A glutamate on an exposed strand is the most distinctive residue of this site on the target, a DUF4926 domain-containing protein from Sphingobacteriaceae: every CDR of the starting nanobody reaches it. The structures and binding effects described here are computed predictions, and none has been measured.

Target sequence: MITINDNLPTSTLLELKVGDEITDGNTQSGTIKNIEISETDEFLMFIFQLEKQHLTVKKLKQVC

Starting nanobody: AVQLQASGGGFVQPGGSLRLSCAASGFTSDSILMGWFRQAPGKEREFVSAILWSSGIAYYADSVKGRFTISRDNSKNTVYLQMNSLRAEDTATYYCAAIALNQYGAGSRFQYWGQGTQVTVSS

The predicted pose of the binder on its target:
Amino acid sequence: MITINDNLPTSTLLELKVGDEITDGNTQSGTIKNIEISETDEFLMFIFQLEKQHLTVKKLKQVC
Amino acid sequence: AVQLQASGGGFVQPGGSLRLSCAASGFTSDSILMGWFRQAPGKEREFVSAILWSSGIAYYADSVKGRFTISRDNSKNTVYLQMNSLRAEDTATYYCAAIALNQYGAGSRFQYWGQGTQVTVSS
Repeated sequence: MITINDNLPTSTLLELKVGDEITDGNTQSGTIKNIEISETDEFLMFIFQLEKQHLTVKKLKQVC
Repeated sequence: AVQLQASGGGFVQPGGSLRLSCAASGFTSDSILMGWFRQAPGKEREFVSAILWSSGIAYYADSVKGRFTISRDNSKNTVYLQMNSLRAEDTATYYCAAIALNQYGAGSRFQYWGQGTQVTVSS
């Protein structure tokens, strides 16, 4: 089970897949049912859909 | 239709280098995350590296940081993985993979997969 928060590296988020167990470190946990990734000018957005809720992580894109 | 064609695998000694290529076609936007996974026999497929098509920002698994470099050639719609300081544990089938960002769907996030190319690091 992996704890999802803003400190998790983007590479770790990219390794997650449907079927992995995740938690917010508090009251929400579950098995990933779907993963949505979107891109803005500043951020890469991860949405992990669970059975009844979702967990969202917003990662600032690095500048090279 | 989207197609990914991977190439560049081979046999190399420890400490050696290889460059993998993945040619892409059929994408309709440049909001794409494209990269590489690998799978050794008896192991789960693991993330290696990915690059944002629009910006060139790159991501790496901890196991390959400092040794592998991902890049994109604007003129050829091709992503490269330069693999340096190769080790026996890098032996695997390498798969090029991609996701069109801002699309919704069921299942695994990486929707498009190329054929595997074999990388063997052996003395």

Numbering runs sequentially along each chain, with no antibody scheme. The glutamate, target Glu39, accepts hydrogen bonds from binder Ser31 and Ser54. CDR3 follows the target strand from Asn34 to Glu39, CDR2 reaches target Lys61 and Gln62 in the C-terminal tail, and the framework meets the helix carrying target Leu14. Each variant is built on the running best, initially this nanobody, and its mutations carry forward only if it ranks better.

S31E+I57L+L101Y ranks far worse than the starting design. No reliable pose is predicted, so the new contacts are unknown. Binder Ser31 and Leu101 both meet target Glu39 beforehand, which suggests that a glutamate at 31 brings charge repulsion, perhaps with crowding from the tyrosine. The change at binder position 57, beside the target's tail, may also contribute.

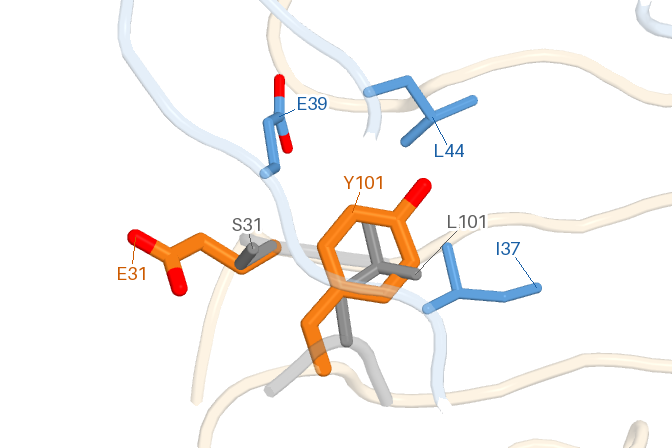
L101Y and S31E near target Ile37, Glu39 and Leu44, with old side chains in gray, new ones in orange and target residues in blue. Dashes in these pictures mark polar contacts in a single prediction; only those that persist from model to model count as bonds in the text.

With L101F+N102S+Y104I, all in CDR3, computed binding stays about level and the running best stands. Binder Phe101 keeps leucine's contacts with target Ile37 and Glu39 and adds Ser38 and Leu44. Binder Ser102 loses asparagine's hydrogen bonds to the target backbone, Ile104 leaves target Glu36, and the pose shifts. The extra packing may offset these losses.

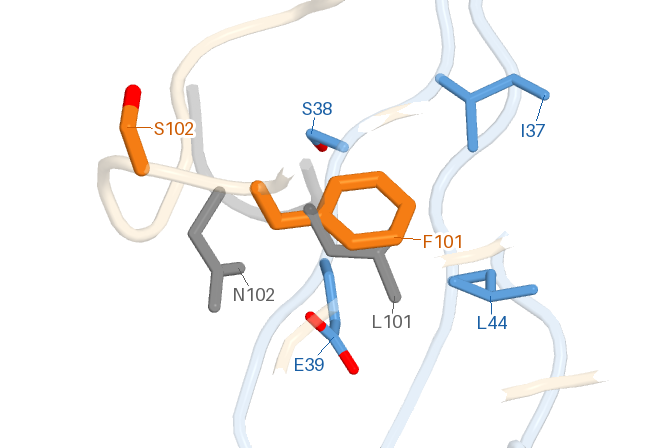
L101F and N102S beside target Ile37, Ser38, Glu39 and Leu44, with the old binder laid onto the new pose.

I99V+R109M ranks better and becomes the running best. Binder position 99 only grazes target Ile37 with either side chain. At 109, also in CDR3, arginine lies against target Ile35 and Ile37, whereas methionine also reaches Leu14, Phe46 and Phe48. A flexible, uncharged side chain suits this hydrophobic patch, making Met109 the likelier contributor, although the mutations are not tested apart.

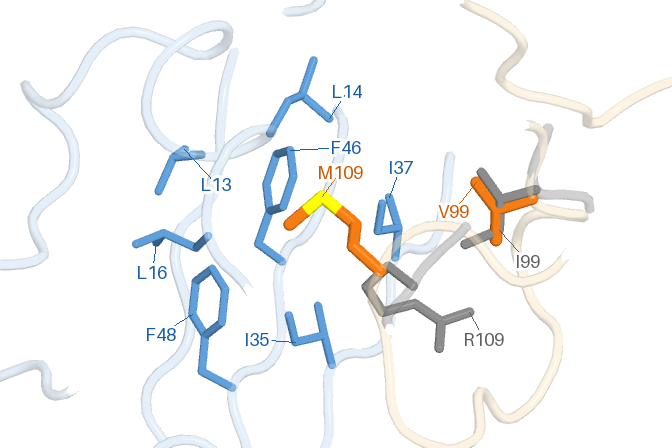
R109M and I99V among target Leu14, Ile35, Ile37, Phe46 and Phe48.

Computed binding goes down with I57W+Y59S+G105N. In CDR2, Tyr59 covers target Thr10, Leu14 and Leu44, and serine retains only Thr10. Binder Trp57 picks up target Thr10 and Leu44 but leaves Gln62. Binder Asn105 gains a backbone hydrogen bond with target Ile35, while the salt bridge from binder Glu44 to target Lys17 disappears. The gains apparently fail to repay the losses.

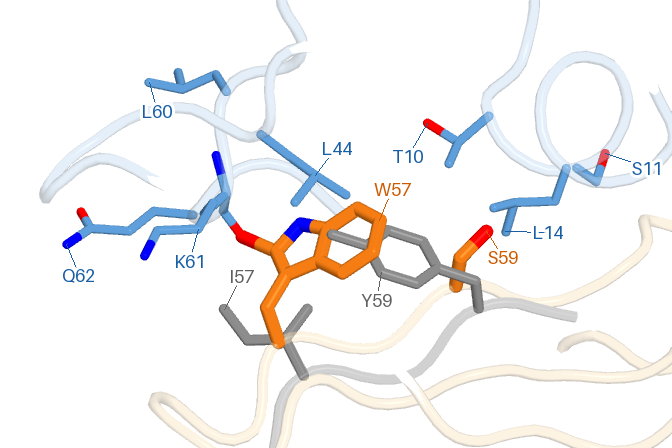
I57W and Y59S with target Thr10, Leu14, Leu44, Lys61 and Gln62.

With S55I+I57F+A58P in CDR2, computed binding goes up, and all three mutations carry forward. Binder Ser55 has no lasting contact, but isoleucine rests against target Lys61 and Gln62. Binder Phe57 trades target Lys61 for Val63 and Cys64 while keeping Gln62. Broader nonpolar coverage of the tail plausibly explains the gain. Binder position 58 makes no steady contact either way, though proline might stiffen the loop.

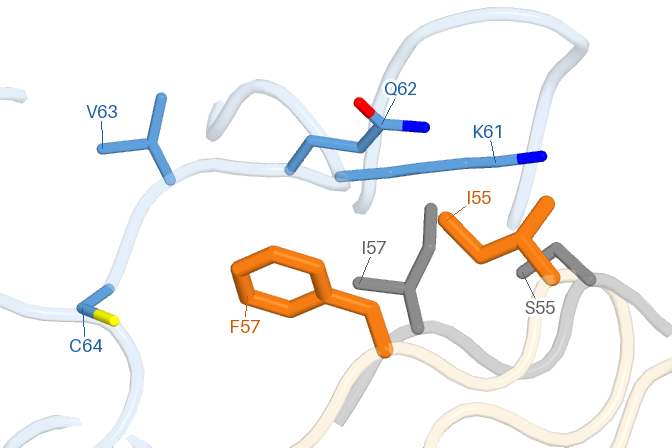
I57F and S55I alongside target Lys61, Gln62, Val63 and Cys64.

F57L+G107S ranks worse. Binder Leu57 holds target Gln62 but lets go of Val63 and Cys64, and nearby binder Tyr59 loses a hydrogen bond to the backbone of target Lys61. In CDR3, Ser107 preserves glycine's backbone hydrogen bond to target Asn34, so the reduced contact with the tail is the more evident explanation.

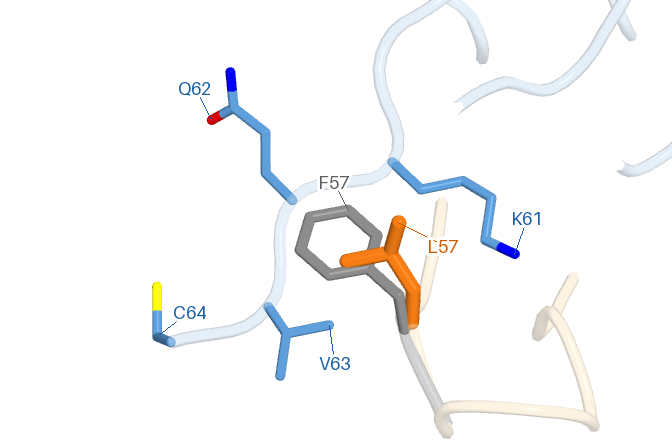
F57L next to target Lys61 through Cys64.

S31N+F57S+P58A also ranks worse than the running best. Binder Asn31 hydrogen bonds to target Glu39 just as serine does. Binder Ser57 exchanges the ring's packing along the tail for a hydrogen bond to the backbone of target Lys61, probably a poor trade where water can offer the same bond. Any cost of removing the proline cannot be separated out.

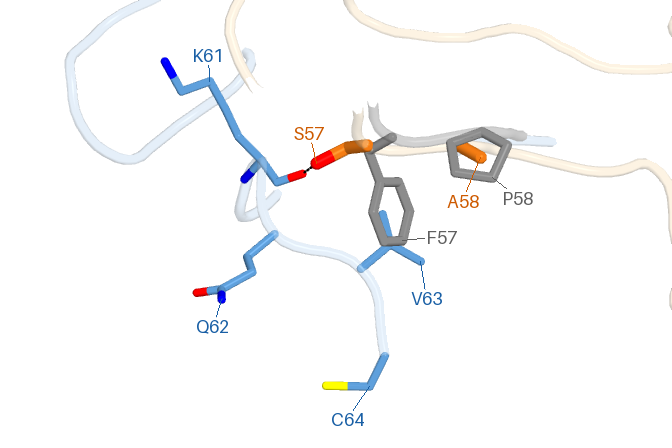
F57S and P58A with target Lys61, Gln62, Val63 and Cys64.

S54K+S108R sends computed binding down. Binder Lys54 turns serine's hydrogen bond with target Glu39 into a salt bridge, but binder Asn102 loses its bond to that residue's backbone. Binder Arg108, like the serine it replaces, only skims target Asn34 and Ile35. Pairing surface charges costs hydration and side-chain freedom, which may leave too little gain to cover the disturbance.

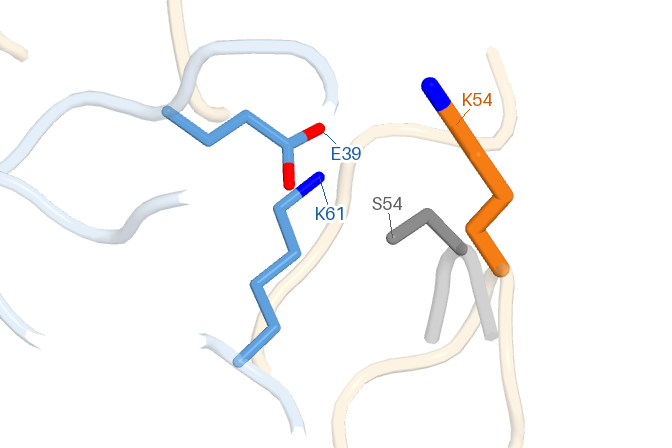
S54K near target Glu39 and Lys61.

I32V+V99A+Y104P ranks better and takes over as the running best. Binder Val32 now brushes target Glu39, position 99 has no stable contact before or after, and Pro104 touches target Glu36 less than tyrosine does. These contacts do not explain the gain. Proline may help set the shape of CDR3, but that is conjecture.

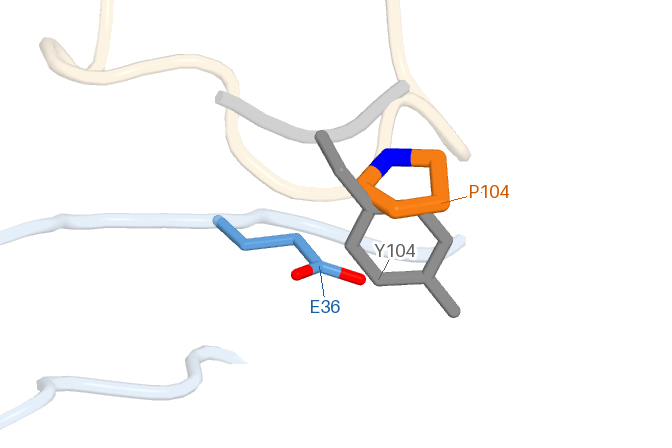
Y104P beside target Glu36.

Computed binding falls sharply with L52D+F57I. Binder Leu52 lies against target Leu44 and Lys61. Aspartate forms a salt bridge with that lysine, but gives up the packing and puts a negative charge close to target Glu39, a likely source of repulsion. Binder Ile57 also falls short of target Cys64, so both mutations may share the cost.

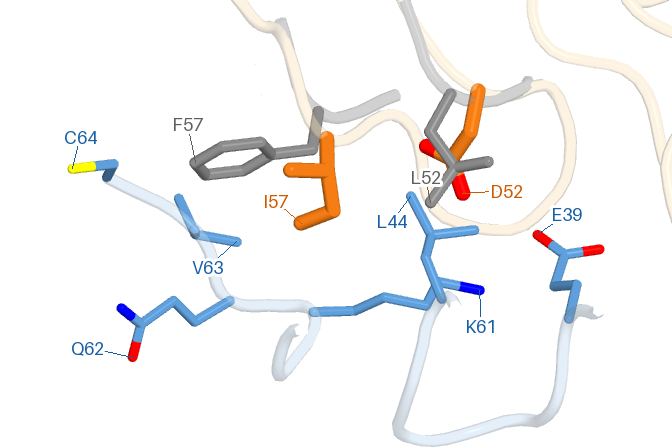
F57I and L52D with target Glu39, Leu44 and Lys61 through Cys64.

L101D+M109Y ranks far worse, and the complex cannot be modelled with confidence. The old contacts suggest why: aspartate replaces a binder leucine that sits on hydrophobic Ile37 and acidic Glu39 of the target, and it suits neither. A rigid, hydroxyl-bearing tyrosine may also fit poorly in the nonpolar patch occupied by binder Met109.

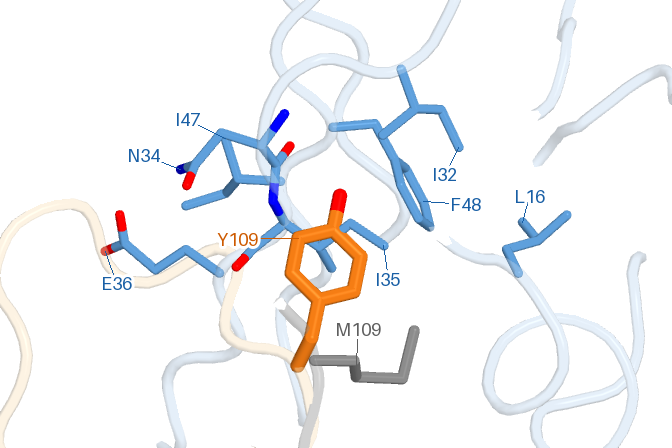
M109Y near target Leu16, Asn34, Ile35 and Phe48, with the variant laid onto the earlier design's pose.

For D30F+Q103P, computed binding goes down. Binder Asp30 and Gln103 only graze the target strand, and their replacements make no lasting contact. The losses appear elsewhere: binder Ser31, Leu52 and Phe57 part from target Glu39, Leu44 and Val63, respectively. An indirect effect on loop shape is possible.

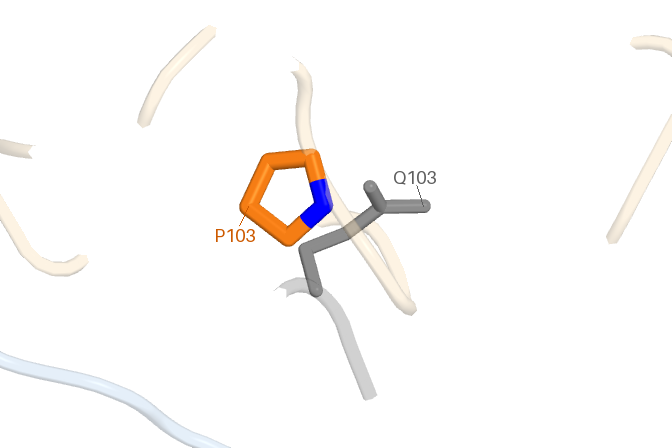
Q103P, with no target residue close enough to be drawn.

S31N+F57G+G107V ranks far below the running best. Binder Asn31 again keeps the bond to target Glu39. Without a side chain at 57, however, CDR2 loses much of its hold on the tail, including the packing of binder Ile55. Binder Val107 also lacks glycine's backbone hydrogen bond to target Asn34. Weakening both ends of the interface together could account for the size of the drop.

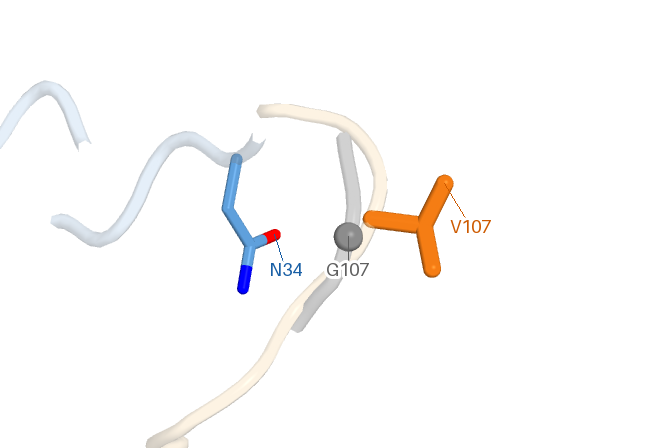
G107V next to target Asn34.

D30G+L33F+P104N ranks worse. Binder Phe33 settles against target Leu14, Ile37, Leu44 and Phe46, a patch that leucine hardly reaches, and binder Asn104 adds a hydrogen bond to target Asn34. Binder Gly30 makes no steady contact. Meanwhile, binder Ser31 and Tyr59 lose their hydrogen bonds and Leu101 leaves target Ile37, suggesting that the new contacts come at the expense of established ones.

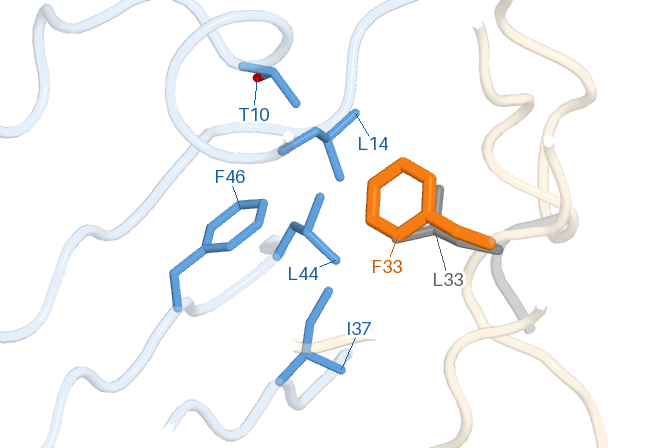
L33F among target Thr10, Leu14, Ile37, Leu44 and Phe46.

With S31T+L52F+N102P, computed binding drops steeply and no dependable pose emerges. Binder Asn102 pairs backbone to backbone with target Ile37, and proline, with its constrained ring and missing amide hydrogen, could distort that stretch. Since the earlier Ser102 variant loses this pairing without a net penalty, the bond alone is an incomplete explanation. Extra bulk at binder positions 31 and 52, near target Glu39, may matter too.

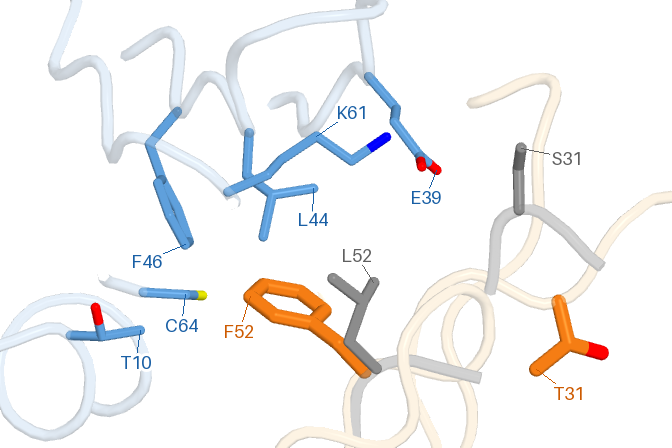
L52F and S31T with target Glu39, Leu44, Phe46 and Lys61.

I55L+F57W+N102H ranks far worse. Binder His102 preserves asparagine's hydrogen bonds to the strand, although binder Gly107 loses its bond to target Asn34. In CDR2, Leu55 retains only target Lys61 and Trp57 only target Gln62. The tail seems to need particular shapes, as these equally hydrophobic kinds of side chain cover less of it.

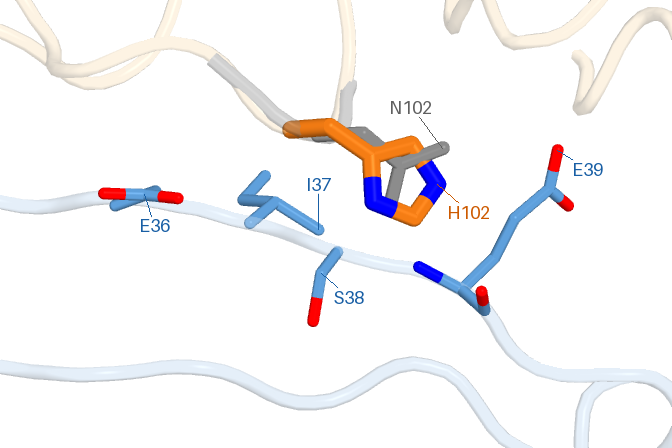
N102H along target Glu36, Ile37, Ser38 and Glu39.

F57S+P58A+P104Y lowers computed binding. Binder Ser57 again swaps packing on target Gln62, Val63 and Cys64 for a hydrogen bond to the Lys61 backbone. Binder Ala58 has no steady contact, and the restored Tyr104 merely brushes target Glu36. Both variants containing F57S+P58A rank worse, which supports the value of the original pair without distinguishing its members.

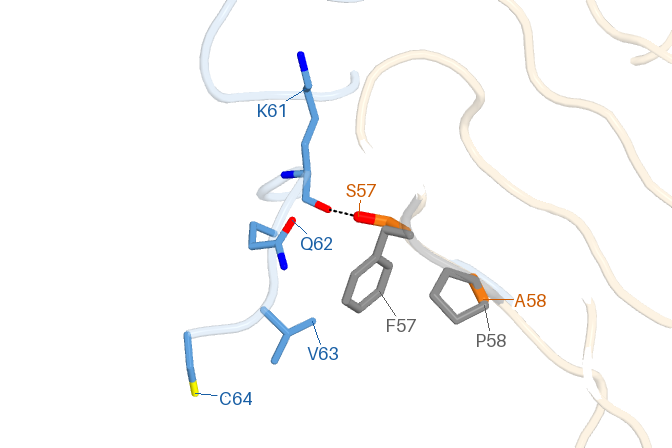
F57S and P58A beside target Lys61 through Cys64.

F57I+Q103R+M109R ranks worse. Binder Arg109 hydrogen bonds to the backbone of target Leu14 and Leu16 but lacks methionine's packing against Leu14 and Phe46. Binder Ile57 exchanges target Cys64 for Lys61, Arg103 finds no stable partner, and binder Asn102 loses its backbone pairing with target Ile37. The result is consistent with the hydrophobic patch preferring nonpolar packing to polar bonds at its rim.

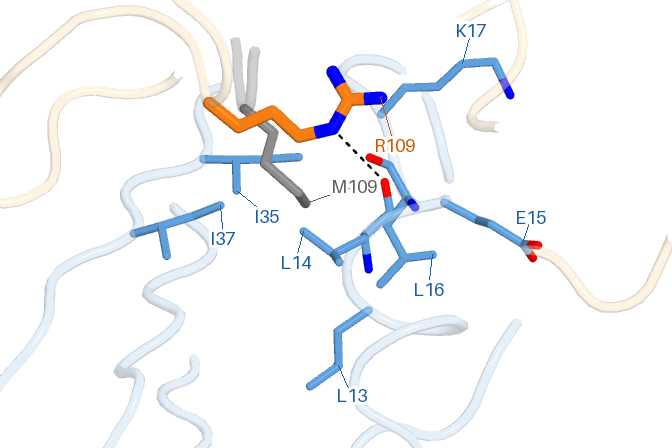
M109R with target Leu14, Leu16, Ile35 and Ile37.

The best design overall is the one produced by I32V+V99A+Y104P. Relative to the start it carries I32V+S55I+I57F+A58P+I99A+Y104P+R109M and ranks far better, with a moderately confident predicted interface.

Final nanobody: AVQLQASGGGFVQPGGSLRLSCAASGFTSDSVLMGWFRQAPGKEREFVSAILWSIGFPYYADSVKGRFTISRDNSKNTVYLQMNSLRAEDTATYYCAAAALNQPGAGSMFQYWGQGTQVTVSS

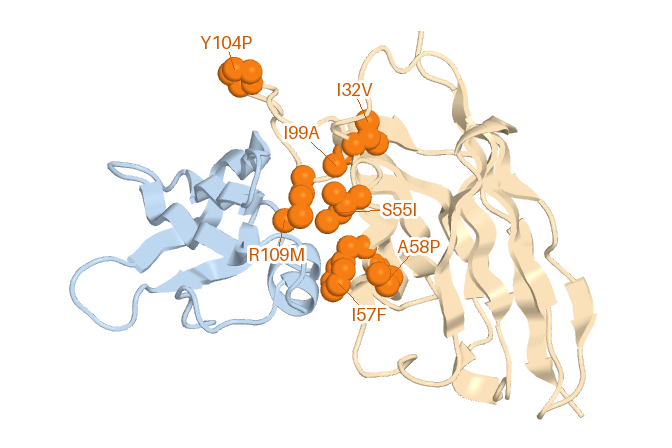
The whole final complex, with the target in pale blue, the binder in pale orange and side chains that differ from the start as orange spheres.

The predictions favor a binder that covers both the target's hydrophobic patch and its tail. For the patch formed by target Leu14, Ile35, Ile37 and Phe46, they favor a flexible nonpolar side chain, methionine, at binder position 109. Along the tail they favor binder Ile55 and Phe57, accompanied by Pro58 and flanked by Leu52 and Tyr59. Every variant that replaces Phe57 ranks worse, though always with other mutations present.

On the strand, the favored design offers target Glu39 small, neutral hydrogen bond donors at binder positions 31 and 54. It keeps a hydrophobic side chain at 101 and backbone hydrogen bonds from Asn102 and Gly107. In the framework, binder Phe47 covers the target helix and Glu44 pairs with target Lys17. Binder Val32, Ala99 and Pro104 are favored as a group, for reasons the contacts do not reveal.

Because all the mutations come in combinations, the cautions are inferences. The predictions argue against acidic side chains near target Glu39 (binder positions 31, 52 and 101), proline at binder 102, arginine or tyrosine at 109, and small residues at 57 or 59. They also favor preserving the existing hydrogen bonds and tail packing over adding a salt bridge or a larger ring that displaces them.